Sequence changes in a minibinder for a bacterial DUF3782 protein

The target was a DUF3782 domain-containing protein from bacteria.

Target sequence: MVVNGKEAIAIEVKSKLSQDDVDEHLERLGKFKRLLPRYQSFNLLGAVAAMVIPGDVARYAYRKGLFVIAQSGEDLVILNDGKFKPQAW

Starting minibinder: EFSFSFSESRKIASGGLIIIAEVEDKENGRTYVVIFRVSDFEEESEEEIEKIIKLLALQALRAISLRD

This is the structural model for those sequences.
């Protein structure tokens, strides 16, 4: 099986997201490929998801290059706009 | 359309779950690895958690496919 441009995304999932959760996720992303060498060649992206995300926490995660997924009614929606540029890790 | 080909799960010391899914985009054959770290859902069944993570994976993968 040959796959060009392999991609991975690591998603932190909480019921309510805090800035500490975002910081911990960022730290784990920075260590990810060292701890799991089989993904060294992957393009690694990050996301945070929660049922409740305070507005300042969402903006912080966005600024750090993370996708932000929150509950909106009965759906899960991406809060990032079209100008968002994800950080690769 | 996306399909999940398999997933792995592992409990972590803090009481949450790490779940790894391999997901294929059926239209172009590209595969993605989605790694979830899930906490705060102690009352949810494993089936309910899998439903949530599939929805999250779909949203994340749609966002990736729409990026520049």
């Amino acid at each position: 099986m040959v796959v060009n441009g392999k991609e991975a995304i690591a998603i932190e999932v909480k019921s309510k997201l805090s800035q500490d959760d975002v910081d911990e996720h960022l730290e784990r992303l920075g260590k990810f490929k060292r701890l799991l060498p089989r993904y060294q060649s992957f393009n690694l992206l990050g996301a945070v998801a929660a049922m409740v995300i305070p507005g300042d926490v969402a903006r912080y995660a966005y600024r750090k290059g993370l996708f932000v997924i929150a509950q909106s009614g009965e759906d899960l929606v991406i809060l990032n706009d079209g100008k968002f540029k994800p950080q690769a890790w | 359309e996306f399909s999940f080909s398999f997933s792995e799960s592992r409990k972590i010391a803090s009481g949450g779950l790490i779940i790894i899914a391999e997901v294929e985009d059926k239209e172009n054959g590209r595969t993605y690895v989605v790694i979830f770290r899930v906490s705060d859902f102690e009352e949810e069944s494993e089936e309910e958690i899998e439903k949530i993570i599939k929805l999250l994976a779909l949203q994340a993968l749609r966002a990736i496919s729409l990026r520049d």

Every structure and effect reported here came from a computational prediction of the interface, and none was measured.

The first trial combined Thr31→Lys and Ala60→Leu, and the variant was predicted to perform better than the starting design. Position 31, on the binder's third strand, only grazed target Glu7 with either side chain. On the binder's helix, the small Ala60 had hardly reached the target, whereas leucine settled against its Ile11, Ala47, Phe67 and Ile69. Filling that hydrophobic space was the likelier source of the gain. The variant became the incumbent, the best design so far and the base for further substitutions.

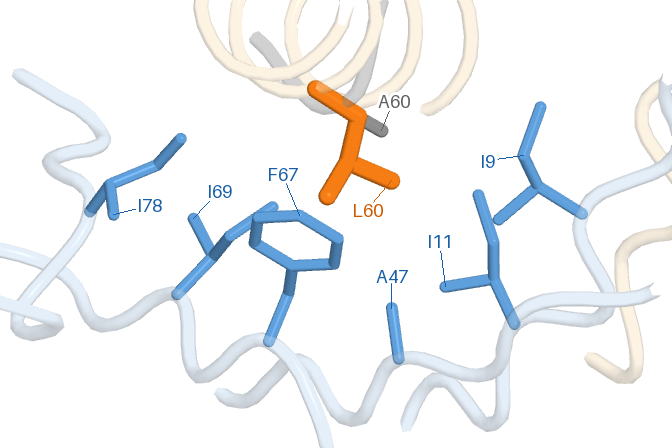
Ala60→Leu near target Ile11, Ala47, Phe67 and Ile69, with the old side chain gray, the new one orange and target residues blue. These views use one predicted model apiece and draw its polar contacts as dashes; the description keeps to bonds found in a majority of the models.

With Ile52→Phe and Ala63→Asp, both on the helix, predicted binding suffered. Phe52 reached target Val13 and Leu76, where isoleucine had only brushed Leu76. Asp63, however, put a charge against target Ile78, which offered nothing to replace the water a carboxylate loses on burial. The incumbent stayed.

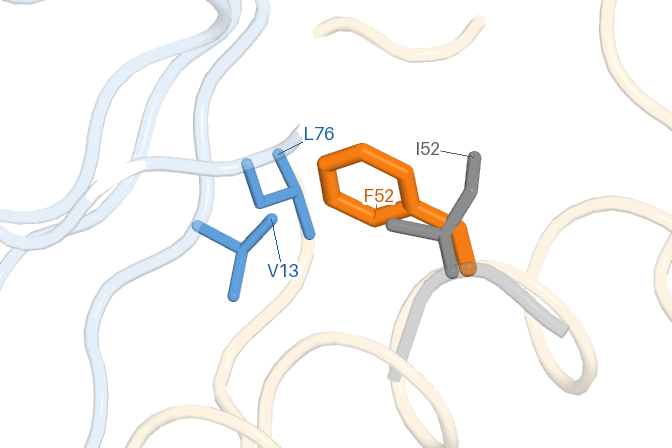
Ile52→Phe beside target Val13 and Leu76.

Asp40→Thr and Arg67→Phe were evaluated next, and the computed call was unfavorable. Asp40, in a binder loop, had formed a salt bridge with target Lys14 and hydrogen bonds with Ser15, and threonine kept none of them. On the helix, phenylalanine touched target Phe67 and the loop around Asp81, but lost arginine's hydrogen bond to the Phe84 backbone. Either loss could have explained the result, and the pair was dropped.

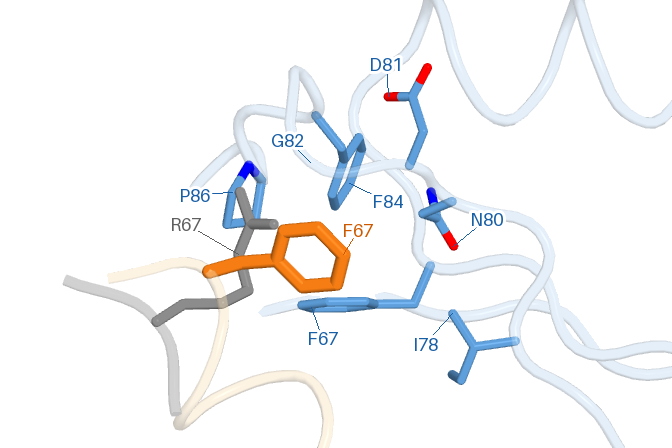
Binder Arg67→Phe among target Phe67, Asp81, Gly82 and Phe84.

Carrying Val33→Glu, Leu60→Val and Ser65→Lys, the modelled complex appeared more stable than the incumbent. Glu33 kept the backbone hydrogen bonds pairing the binder's strand with target Glu7 and Ile9. It added a hydrogen bond to target Tyr39 and a salt bridge to target Arg38, which lost its bridge to binder Glu8. Val60 still met target Phe67 and Ile69, while position 65 made no lasting contact before or after. All three were carried forward, with the credit unresolved.

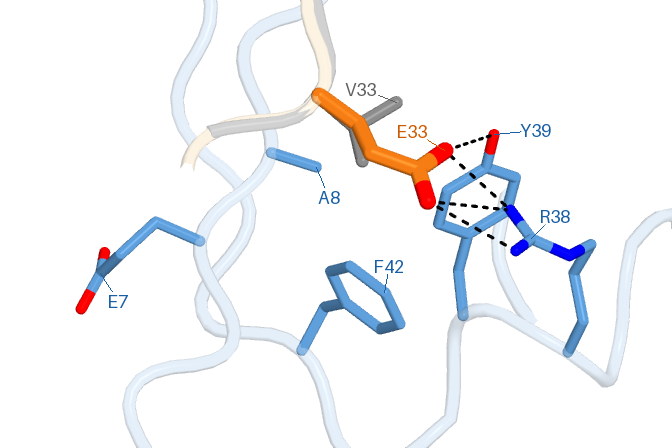
Val33→Glu near target Arg38, Tyr39 and Phe42.

The combination of Phe36→Ile, Val38→Trp and Arg67→Gln seemed to hurt predicted binding. The two strand positions kept their respective target partners, Ile11 and Val13, but binder Phe41 lost contact with Val13 and Asp40 lost its salt bridge, perhaps because tryptophan crowded the area. Gln67 retained the hydrogen bond to the target's Phe84 backbone but gave up the one to Asp81. None was kept.

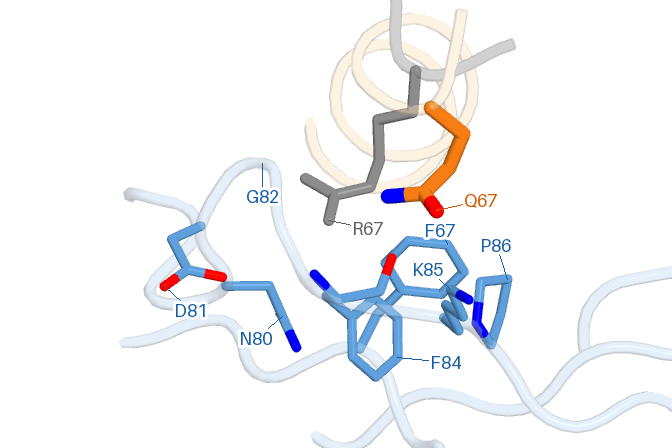
Binder Arg67→Gln beside target Asp81, Phe84 and Pro86.

Were the binder to take on Ile35→Phe and Val38→Ala, the predicted result would be a large loss of binding. Phe35 preserved the strand pairing and the contacts with target Phe32 and Tyr39, and added Ala10. Ala38 was too short to do more than skim target Val13, and binder Glu33 lost its salt bridge. A gap over Val13 and an awkward ring at 35 could both have contributed. The incumbent stood.

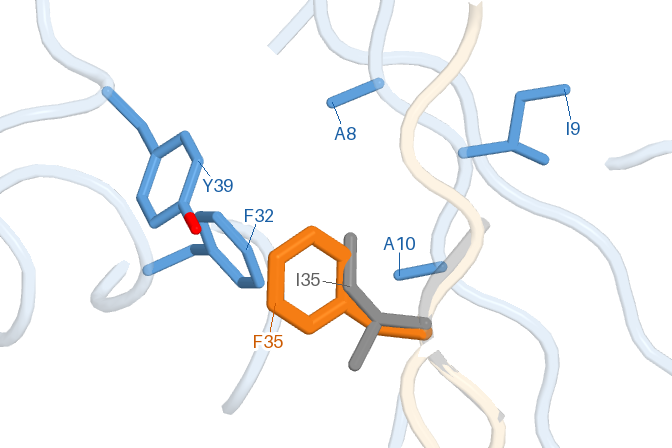
Ile35→Phe beside target Ala10, Phe32 and Tyr39.

The variant with Phe36→Tyr and Leu56→Asp was predicted to perform worse than the incumbent and was set aside. Tyr36 still lay against target Ile11. Leu56 had reached from the helix to target Val13, Ala49, Ile69 and Leu76, and aspartate retained only Ala49. A short, charged side chain in this oily pocket was the more obvious suspect.

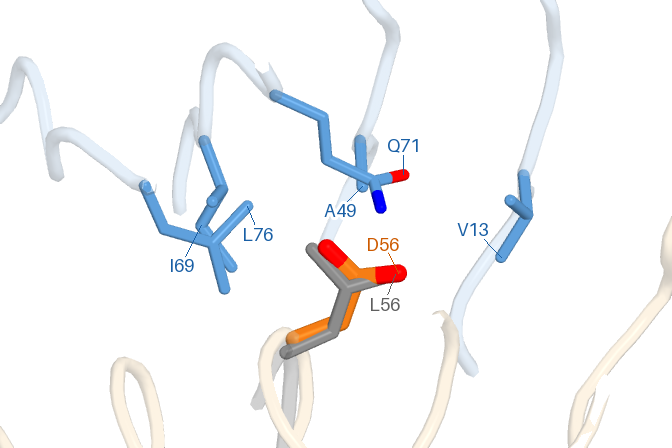
Leu56→Asp among target Val13, Ala49, Ile69 and Leu76.

With Glu33→Arg, Leu55→Phe and Leu61→Thr, predicted binding was essentially unaffected. Arg33 lost the salt bridge to target Arg38 but kept the backbone pairing and the hydrogen bond to Tyr39. On the helix, Phe55 met target Leu76 as leucine had, and Thr61 gave up only a marginal touch on Ile9. Tolerance of a charge reversal suggested that the bridge was dispensable. The incumbent remained.

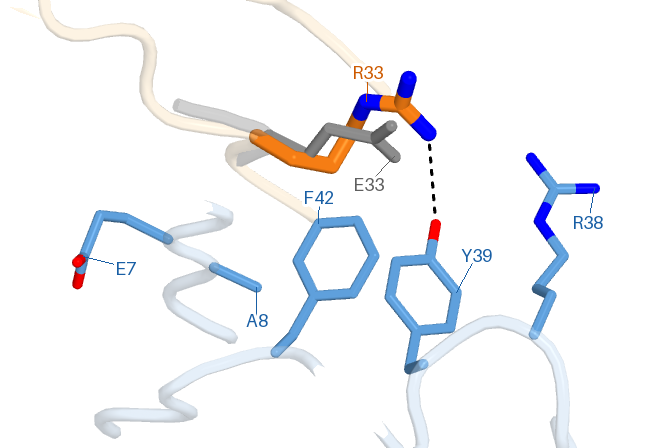
Glu33→Arg near target Arg38, Tyr39 and Phe42.

For Glu33→Gln and Val38→Ile, the computed call was neutral, leaving the incumbent in place. Glutamine still hydrogen-bonded to target Tyr39, and the salt bridge with target Arg38 passed back to binder Glu8. Isoleucine, branched and hydrophobic like valine, covered the same target Val13.

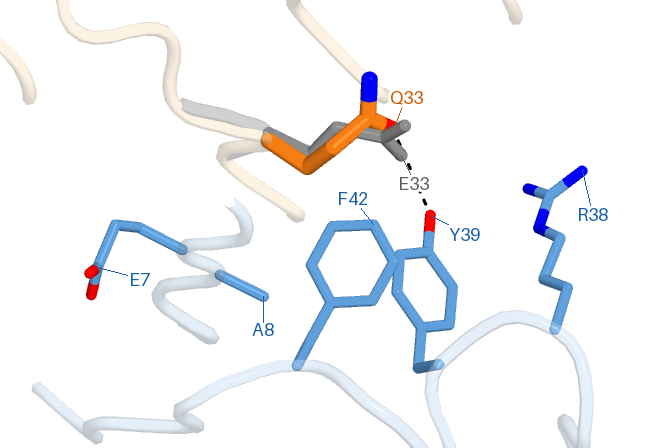
Glu33→Gln near target Arg38, Tyr39 and Phe42.

Carrying Lys31→Arg, Ile35→Leu and Gln59→His, the modelled complex appeared about as stable as the incumbent. Position 31 stayed at the fringe, Leu35 kept the strand pairing and the contacts with target Phe32 and Tyr39, and His59 took over the helix's hydrogen bond to the target's Leu76 backbone. Each did its predecessor's job, and none was adopted.

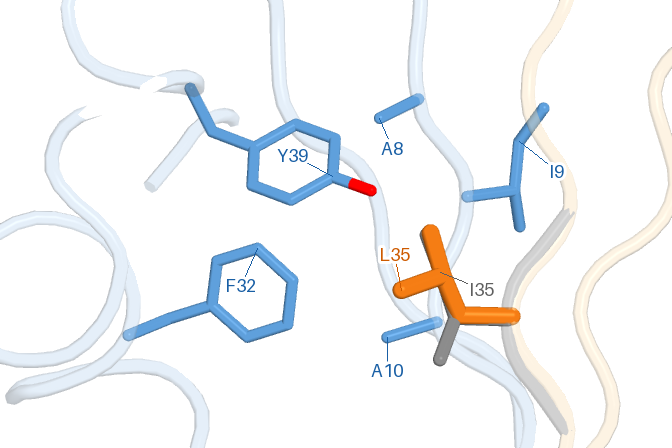
Ile35→Leu beside target Phe32 and Tyr39.

Phe36→Ser together with Val38→Arg seemed to weaken predicted binding. Serine largely withdrew from target Ile11, and arginine brought a charged side chain to the nonpolar Val13. Nearby, binder Ser39 lost its backbone pairing with Val13 and Asp40 lost its salt bridge. This face of the strand apparently suited hydrophobic residues, and the pair was discarded.

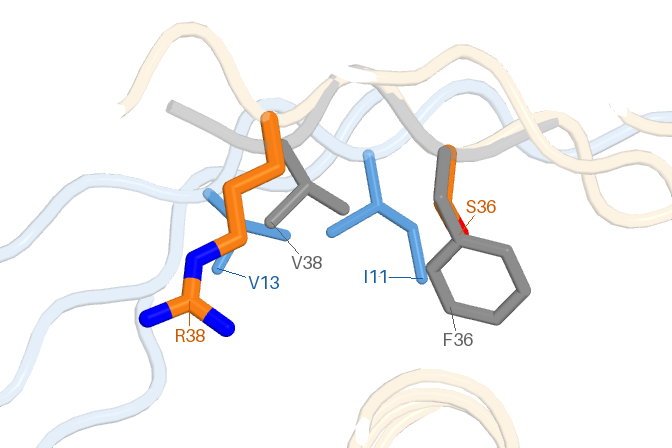
Binder Val38→Arg and Phe36→Ser over target Ile11 and Val13.

Were the binder to adopt Val38→Ala and Ser39→Lys, a loss of binding would be expected. Lys39 maintained the backbone pairing with target Val13, while Ala38 again fell short of that residue's side chain. Two setbacks sharing this alanine pointed toward the lost packing, though it was never tried alone. The incumbent was retained.

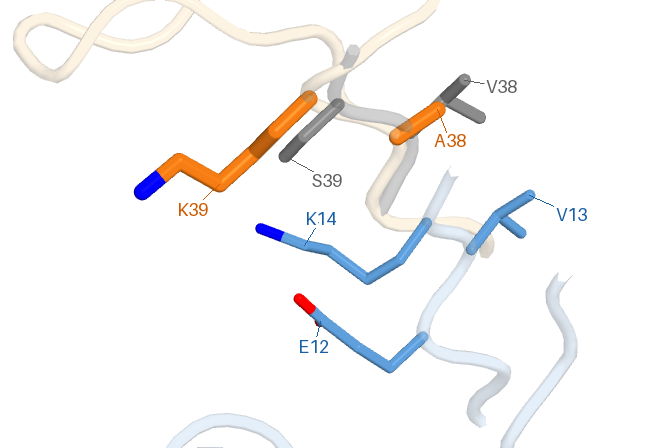
Ser39→Lys and Val38→Ala near target Glu12, Val13 and Lys14.

The variant with Arg30→Lys and Leu56→Ile was predicted to perform better than the incumbent, and replaced it. On the strand, Lys30 kept the salt bridge to target Glu7 and also rested against that residue. Ile56 held on to target Val13 and Ala49 and traded Ile69 and Leu76 for Ile11. Its different branching may have suited the pocket, though the lysine could equally have helped.

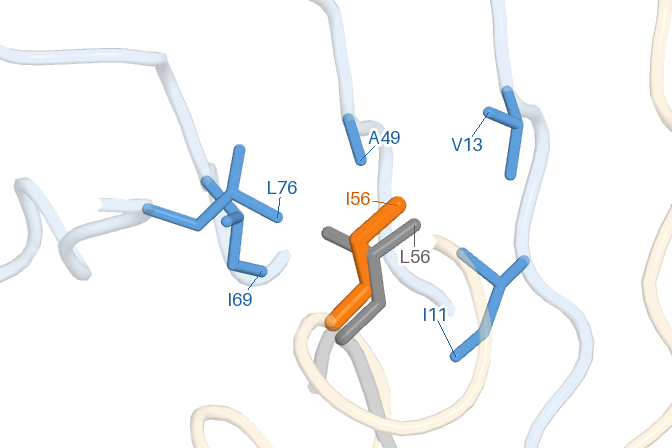
Leu56→Ile among target Ile11, Val13, Ala49, Ile69 and Leu76.

With Phe36→Leu and Ala63→Asp, predicted binding suffered, and neither was kept. Leu36 still touched target Ile11. Asp63 added target Ile78 to alanine's contact with Phe67, again placing a charge on a nonpolar surface. Aspartate here had accompanied two declines, but so had each replacement of Phe36 accompanied a decline, leaving both under suspicion.

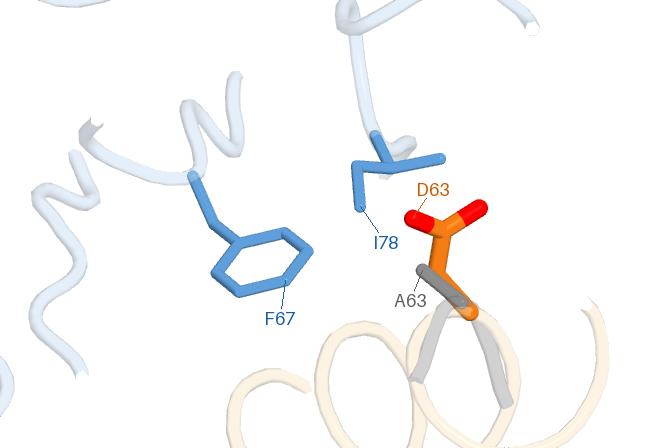
Ala63→Asp beside target Phe67 and Ile78.

Glu33→Ser and Ile52→Phe drew a neutral computed call, so the incumbent stayed. Serine kept the strand pairing but lost the salt bridge to target Arg38 and the hydrogen bond to Tyr39. Phe52 again reached target Val13 and Leu76, while binder Phe41 and Leu55 lost those respective contacts. The ring may simply have displaced its neighbors, and its tolerance here cast more suspicion on Asp63 in the second trial.

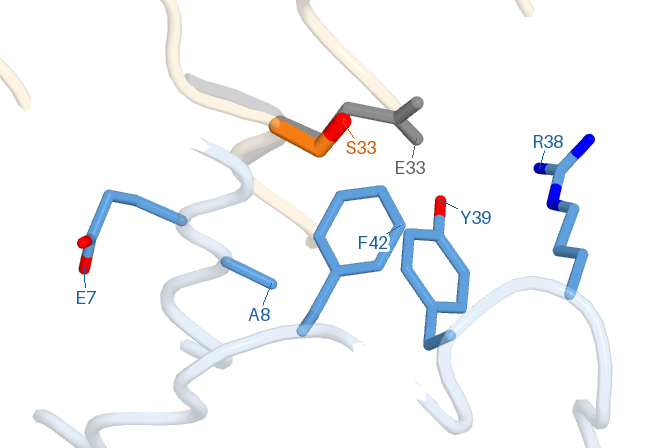
Glu33→Ser near target Arg38, Tyr39 and Phe42.

Carrying Val38→Ile and Ser39→Arg, the modelled complex appeared about as stable as the incumbent, which was retained. Ile38 covered target Val13 as valine had. Arg39 kept the backbone pairing and added salt bridges to target Glu12, Asp21 and Glu24, but lay close to the positive Lys14. That repulsion and the cost of stripping water from charges may have offset the new bridges.

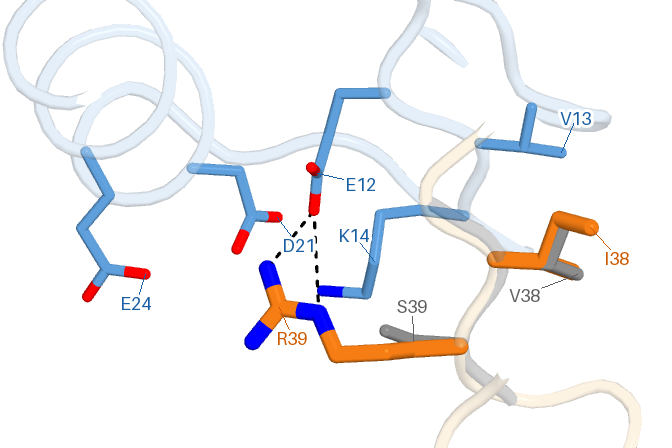
Ser39→Arg and Val38→Ile near target Glu12, Val13, Lys14, Asp21 and Glu24.

The best design overall came from the thirteenth trial and carried Arg30→Lys, Thr31→Lys, Val33→Glu, Leu56→Ile, Ala60→Val and Ser65→Lys. It was predicted to bind far better than the start, with a confidently modelled interface.

Final minibinder: EFSFSFSESRKIASGGLIIIAEVEDKENGKKYEVIFRVSDFEEESEEEIEKIIKLIALQVLRAIKLRD

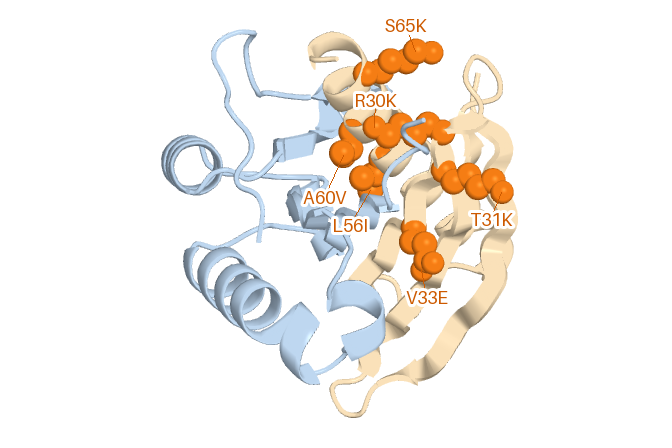
The whole final complex, with the target pale blue, the binder pale orange and side chains that differ from the start as orange spheres.

For this target, the predictions favored a binder strand pairing through the backbone of positions 33, 35, 37 and 39 with the target's stretch from Glu7 to Val13. Along that strand they favored isoleucine or leucine at 35, phenylalanine at 36, and valine or isoleucine at 38, while 33 tolerated varied side chains. On the helix they favored aliphatic residues at 56 and 60 and a small nonpolar one at 63, with the unchanged Ile64 also covering the target's hydrophobic face.

At the edges, the favored design kept a positive residue at 30 for target Glu7, Asp40 for target Lys14 and Ser15, and hydrogen-bond donors at 59 and 67 for the target's backbone. The predictions argued against aspartate at 56 or 63, replacing Phe36, and a tiny, bulky or charged residue at 38, and extra salt bridges did not reliably help. Because every trial combined substitutions, these preferences remained inferences about individual positions.